Reading a minibinder's interface with a CID domain

The target is a CID domain-containing protein from Orbiculariae, possibly just one domain of it.

Target sequence: MAKELIIEKLERKFASLTRSKESIQAVSSWMINNDEFYEVIVEQWFISLSKDINALTMFYVANEIIQSCVRRKAPQYRDAFAKVLEKAVCLAKVKEIKPDVCRLLSIWREREIYDEEFYQKVLNKLNSEVDAFI

Starting binder sequence: SSSSESSEELELIAKKIIIIAKDLDGDDEEVKEKLDKLKDLYRQGGGNREEMEEALTELLKVIFKSDDSSSSEEEQ

Here is the predicted structure of the unmutated complex.
Amino acid sequence: MAKELIIEKLERKFASLTRSKESIQAVSSWMINNDEFYEVIVEQWFISLSKDINALTMFYVANEIIQSCVRRKAPQYRDAFAKVLEKAVCLAKVKEIKPDVCRLLSIWREREIYDEEFYQKVLNKLNSEVDAFI
Amino acid sequence: SSSSESSEELELIAKKIIIIAKDLDGDDEEVKEKLDKLKDLYRQGGGNREEMEEALTELLKVIFKSDDSSSSEEEQ
Repeated sequence: MAKELIIEKLERKFASLTRSKESIQAVSSWMINNDEFYEVIVEQWFISLSKDINALTMFYVANEIIQSCVRRKAPQYRDAFAKVLEKAVCLAKVKEIKPDVCRLLSIWREREIYDEEFYQKVLNKLNSEVDAFI
Repeated sequence: SSSSESSEELELIAKKIIIIAKDLDGDDEEVKEKLDKLKDLYRQGGGNREEMEEALTELLKVIFKSDDSSSSEEEQ
């Protein structure tokens, strides 16, 4: 119903996104508060991440949501981000942010946010070297 | 570093997505179709910017919706 309006608003928020804690928290809170549309929101996050030359801030938005969404009563985001992260970490290889994404994965693993099967799958994709040379 | 660089940035982004799209879900026929479209536009030097932007967005939507194919079809 309001999916197109959600996409339009989210695109503008991502375009204004900065690396500041306040900017990241504002965008992530808006996404959490609109969790009724979580599938569309996570889809738009992936699309915008893929088009963003500086994708690291977008991963920090995902990190903010992943670590707080259960406490903030929007638990659907954990599974939704787990699925899209299997695809999104490949972007870290071609956008030269692999060490930073590895650090986020290490934090999530230490905090047991996802299971070991998830980390093995995602780290295998992130550490594959051959994909970048094709 | 300003908006005037968007066409060169778009071409670079498309190249990077083409590199990884095969690894994400290269067997999905809809992904292949959208990827071929993006590749054709990229080979033309980017040509029509709106057309390349649209092709990139459509490819990304299909990639997002594609399942890592190992288990979901098995349930049928």

The site is a largely helical surface where hydrophobic residues such as Phe46, Ile47 and Val94 lie beside Lys51 and Lys87. The 76-residue binder meets it with its first and third helices. All structures and outcomes here are computed, so real binding may differ. Each mutant is built on and compared with the working design, the best so far, and every edit is in the binder.

1. Three edits come together: leucine 60 to glutamate, phenylalanine 64 to methionine and lysine 65 to arginine. In the third helix, Leu60 rests on the target's Phe46, Ile47, Ser50 and Lys51, Phe64 covers its Val42, Glu43, Phe46 and Val84, and Lys65 grazes its Glu43 and Lys87. Is this mutant predicted to bind more tightly? Prediction: No, far more weakly. No reliable binding arrangement emerges. Burying glutamate's charge could be costly, but the edits share the blame.

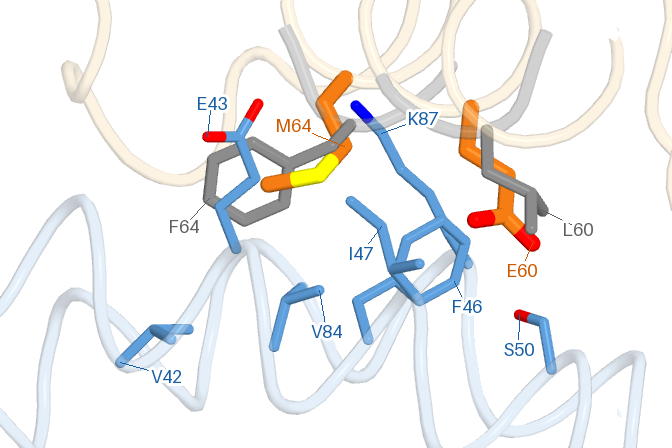
Leucine 60 to glutamate and phenylalanine 64 to methionine, overlaid on the earlier pose, with old side chains gray, new ones orange and target residues, including Phe46 and Ile47, blue. Dashes in these pictures mark polar contacts in a single prediction; the text goes by what most predictions agree on, which may be fewer bonds.

2. Leu56, in the third helix, leans on the target's Lys51. Would leucine 56 to lysine give a better predicted binder? Prediction: No, a much worse one. Lys56 only brushes the target's Ser50, and the binder's Glu53 loses its salt bridge to Lys51. Repulsion between the lysines is a likely cause.

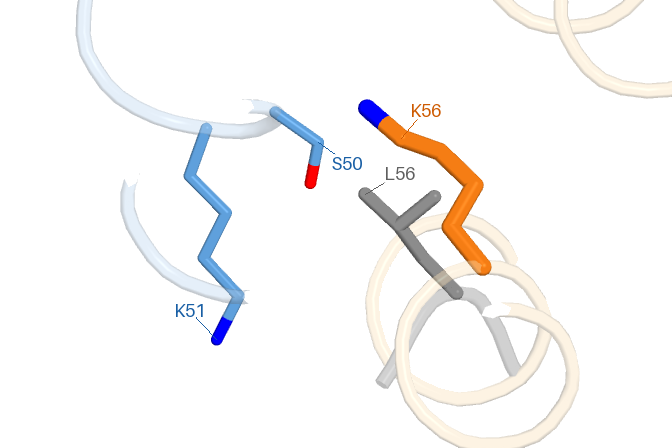
Leucine 56 to lysine, with target Ser50 and Lys51.

3. Asp27 sits in a loop with no lasting target contact. With aspartate 27 to glutamine, does modelled binding drop? Prediction: No, it holds about steady. Glutamine also stays clear of the target, so the lost charge probably matters little.

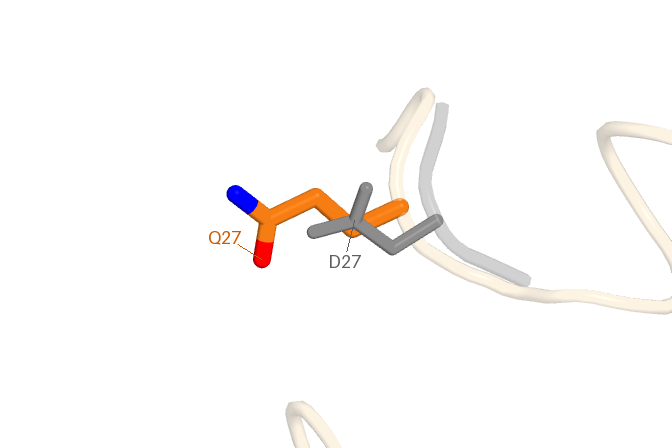
Aspartate 27 to glutamine, with no target residue near enough to draw.

4. Besides covering its patch, Phe64 makes a backbone hydrogen bond to the target's Lys87. Would phenylalanine 64 to methionine alone tighten or loosen the expected grip? Prediction: Loosen it greatly. Methionine keeps the target's Glu43, Phe46 and Val84 but loses Val42 and the hydrogen bond. Binder Ile18 and Tyr42 now reach the target's Phe133, while Leu56 leaves its Lys51, suggesting a shifted fit.

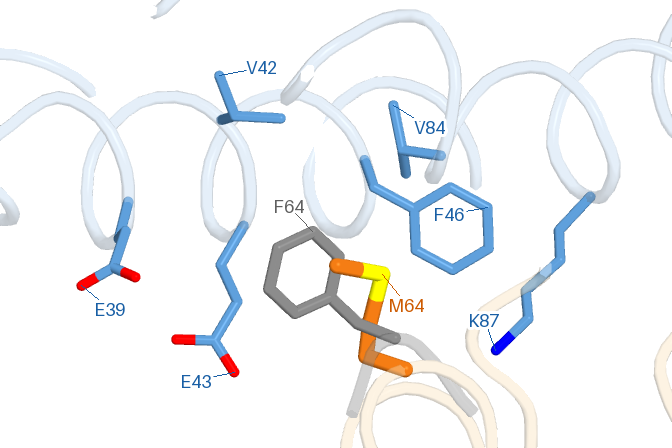
Phenylalanine 64 to methionine, with target Val42, Phe46 and Lys87.

5. Glu54 lies in the third helix without steadily touching the target. What is the computed consequence of glutamate 54 to arginine? Prediction: Essentially unaltered binding. Arginine finds no partner either, which probably explains why reversing the charge is tolerated.

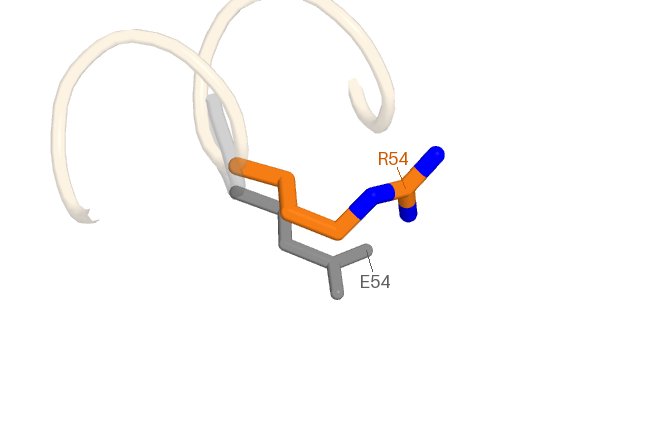
Glutamate 54 to arginine, with no target residue close by.

6. Phe64 lies against the target's Val42, Phe46 and Val84. Should phenylalanine 64 to lysine count as a predicted gain? Prediction: No, a large loss. The binder finds no dependable placement. A charge plausibly sits badly on this greasy patch near the target's Lys87.

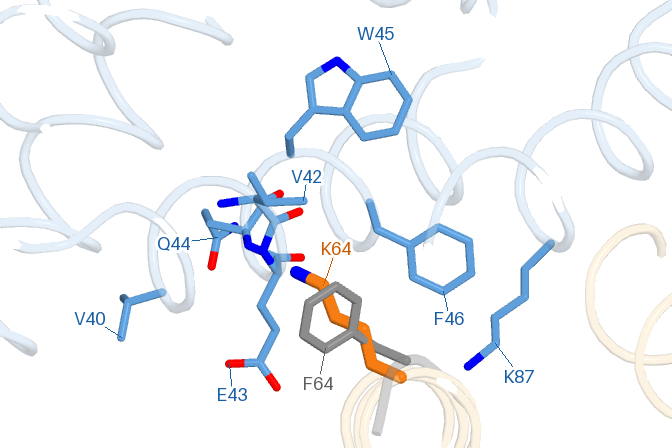
Phenylalanine 64 to lysine, overlaid on the earlier pose, with target Val42, Glu43 and Phe46.

7. Thr57, in the third helix, hydrogen bonds to the target's Lys51. Is threonine 57 to isoleucine expected to bind more tightly? Prediction: No, binding is far weaker. The docking becomes uncertain. Isoleucine is branched like threonine but lacks its hydroxyl, so Lys51 probably needs a polar partner here.

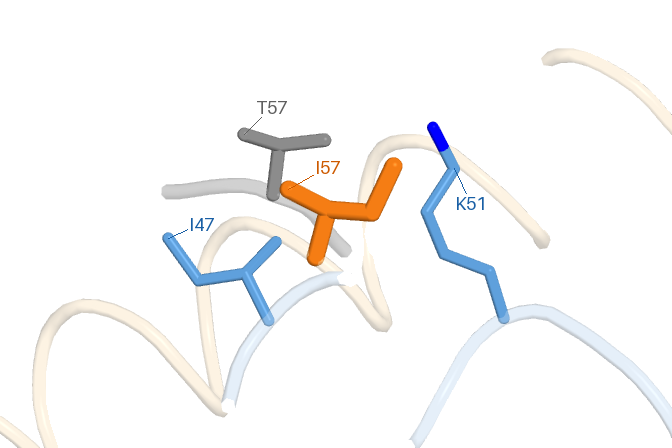
Threonine 57 to isoleucine, with target Ile47 and Lys51.

8. This mutant combines lysine 16 to phenylalanine, phenylalanine 64 to isoleucine and aspartate 68 to asparagine. Lys16, in the first helix, touches the target's Val94 and hydrogen bonds to its backbone, Phe64 covers the patch around its Phe46, and loop residue Asp68 lies near its like-charged Glu86. Is this a better predicted binder? Prediction: No, a far worse one. Phe16 meets the target's Val94 and Lys95 without the hydrogen bond, Ile64 loses Val42 and the bond to Lys87, and Asn68 skims Lys87. The lost bonds may matter, but no edit is isolated.

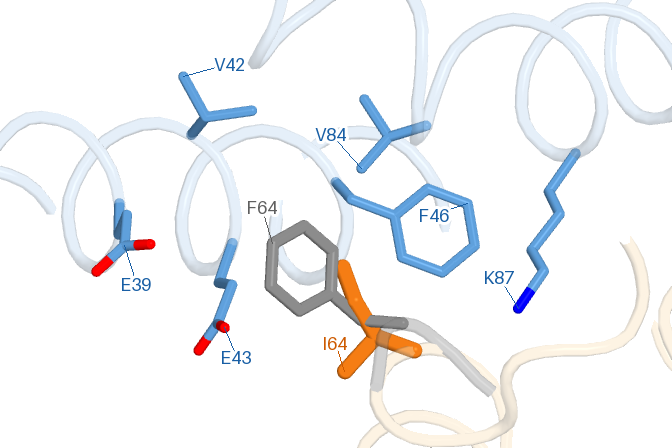
Phenylalanine 64 to isoleucine, with target Val42, Phe46 and Val84.

9. Asp23, in the first helix, just reaches the target's Lys125. With aspartate 23 to tyrosine, does computed binding drop? Prediction: Yes, it drops. The ring settles on the target's Val130, so added packing does not explain the result. Losing a negative charge near target lysines might.

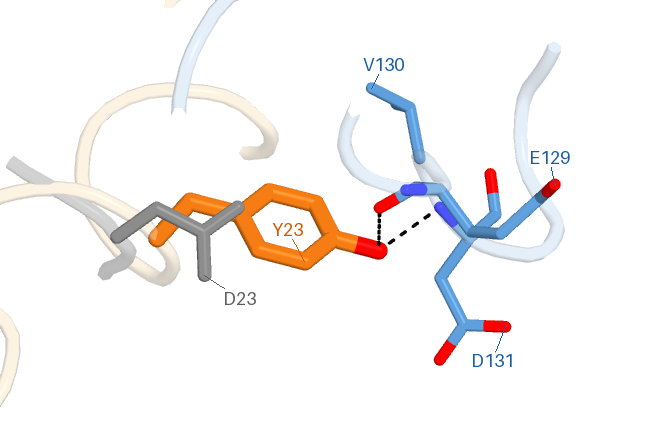
Aspartate 23 to tyrosine, with target Glu129, Val130 and Asp131.

10. Phe64 presents a nonpolar ring to the target's Val42, Phe46 and Val84. Would phenylalanine 64 to asparagine tighten or loosen the modelled grip? Prediction: Loosen it sharply. No convincing complex forms, probably because these side chains offer a buried amide no hydrogen bonds.

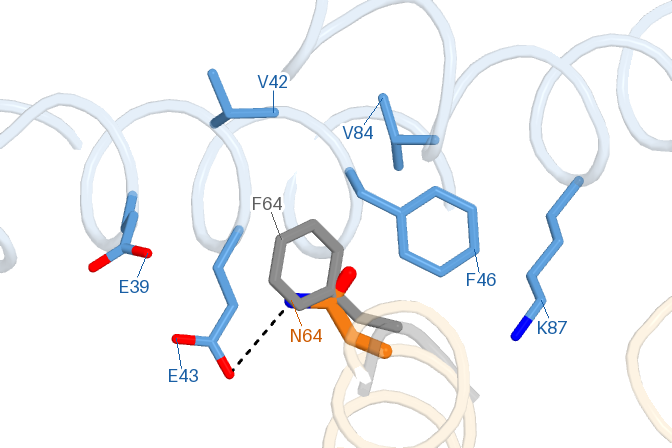
Phenylalanine 64 to asparagine, with target Val42, Phe46 and Val84.

11. The edits are glycine 26 to isoleucine, lysine 61 to arginine and serine 71 to alanine. Loop residues Gly26 and Ser71 make no steady target contact, while Lys61, in the third helix, rests on the target's Ile47. What is the expected effect? Prediction: Enhanced binding. Arg61 only grazes the target's Glu43 and Ile47, and the loop positions stay clear. The contacts neither explain the gain nor single out an edit. All three enter the working design.

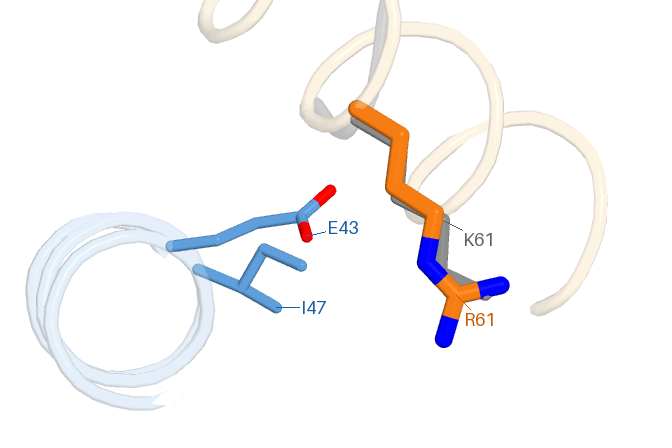
Lysine 61 to arginine, with target Glu43 and Ile47.

12. In this working design, Phe64 still covers its patch and bonds to the target's Lys87. Is phenylalanine 64 to alanine a predicted gain? Prediction: No, it is roughly neutral. Alanine touches only the target's Glu43 and Phe46, and binder Lys65 now lies against Glu43. A small nonpolar group may fit where other shapes do not, or the carried edits may cushion the loss. Phe64 stays.

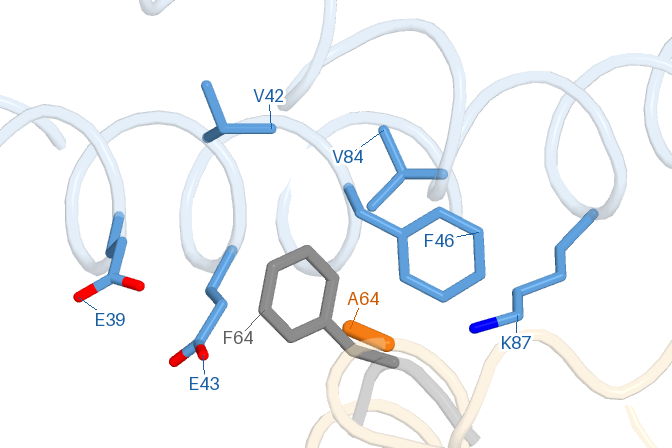
Phenylalanine 64 to alanine, with target Glu43 and Phe46.

13. Ile63, in the third helix, contacts the target's Phe46 and Lys87, and its backbone hydrogen bonds to Lys87. Is isoleucine 63 to alanine modelled to bind more tightly? Prediction: No, much more weakly. The binder has no trustworthy position, suggesting that hydrophobic bulk is needed here.

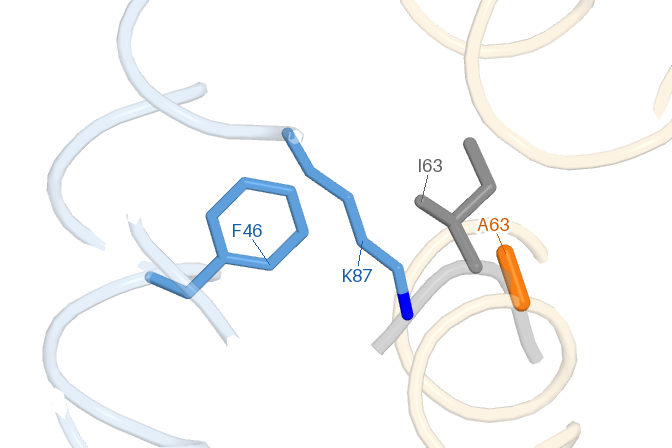
Isoleucine 63 to alanine, with target Phe46 and Lys87.

14. Lys16 now touches the target's Val94 without a hydrogen bond. Would lysine 16 to glutamine give a better predicted binder? Prediction: Yes, a better one. Glutamine keeps that contact and hydrogen bonds to the target's Lys95 and Val94 backbone, while binder Ile13 and Ile19 gain its Ile53 and Val130, respectively. A neutral amide likely suits a spot beside a positive charge. The edit is kept.

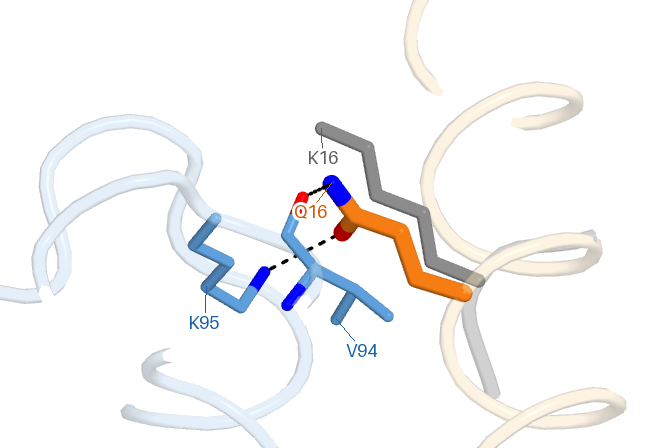
Lysine 16 to glutamine, with target Val94 and Lys95.

15. Arg43, in the second helix, has no consistent target contact. With arginine 43 to glutamine, does expected binding drop? Prediction: No, it stays about level. Glutamine makes no steady contact either, so little seems at stake, and Arg43 remains.

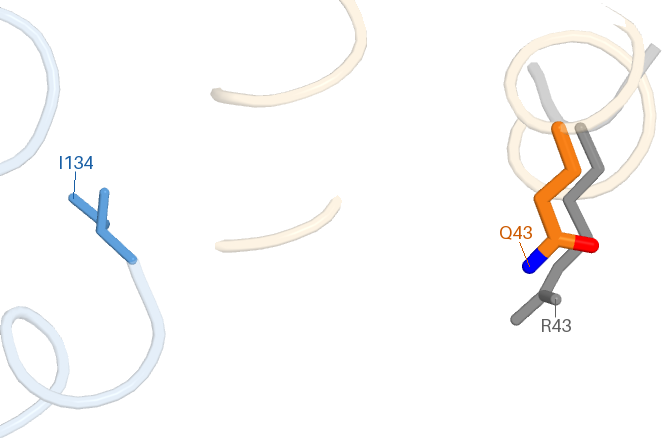
Arginine 43 to glutamine, with target Ile134.

16. Ile20, in the first helix, sits on the target's Cys90, Leu91 and Val94. Would isoleucine 20 to phenylalanine tighten or loosen the computed grip? Prediction: Tighten it. The ring keeps Cys90 and Leu91 and trades Val94 for Phe46 and Lys87, probably filling the groove better. Binder Ile19 and Lys22 gain the target's Ile134 and Phe133 backbone, though Leu56 leaves its Lys51 and Ile63 stops packing against its Lys87. The edit is kept.

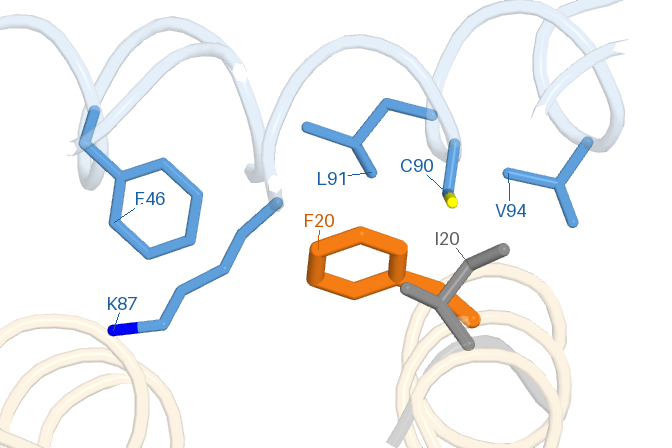
Isoleucine 20 to phenylalanine, with target Phe46, Lys87, Cys90 and Leu91.

The best design carries Gln16, Phe20, Ile26, Arg61 and Ala71. Its interface is confidently modelled, and it is predicted to bind far better than the start.

Final binder sequence: SSSSESSEELELIAKQIIIFAKDLDIDDEEVKEKLDKLKDLYRQGGGNREEMEEALTELLRVIFKSDDSSASEEEQ

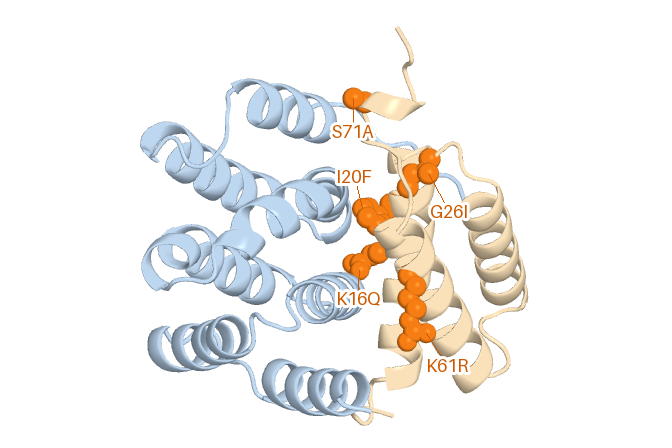
The final complex, with the target pale blue, the binder pale orange and side chains that differ from the start as orange spheres.

The predictions favor a hydrophobic cluster around the target's Phe46: aromatic Phe20, bulky Ile63 and probably Leu60, which was never edited alone. At binder position 64 they support phenylalanine. Alanine is tolerated in a later design, but methionine, lysine and asparagine each fare badly.

Around that core, they favor polar partners for the target's lysines: Thr57 and Glu53 for Lys51, Gln16 for Lys95, and the backbone of binder residues 63, 64 and 66 for Lys87. Asp23, which ends up paired with the target's Lys93, is preferred to tyrosine. Binder Ile18, Ile19 and Tyr42 also meet the target's terminal Ile134, though their contribution is untested. The changes to avoid are a positive charge at binder position 56, loss of the hydroxyl at 57, a small side chain at 63, and a charged or polar one at 64.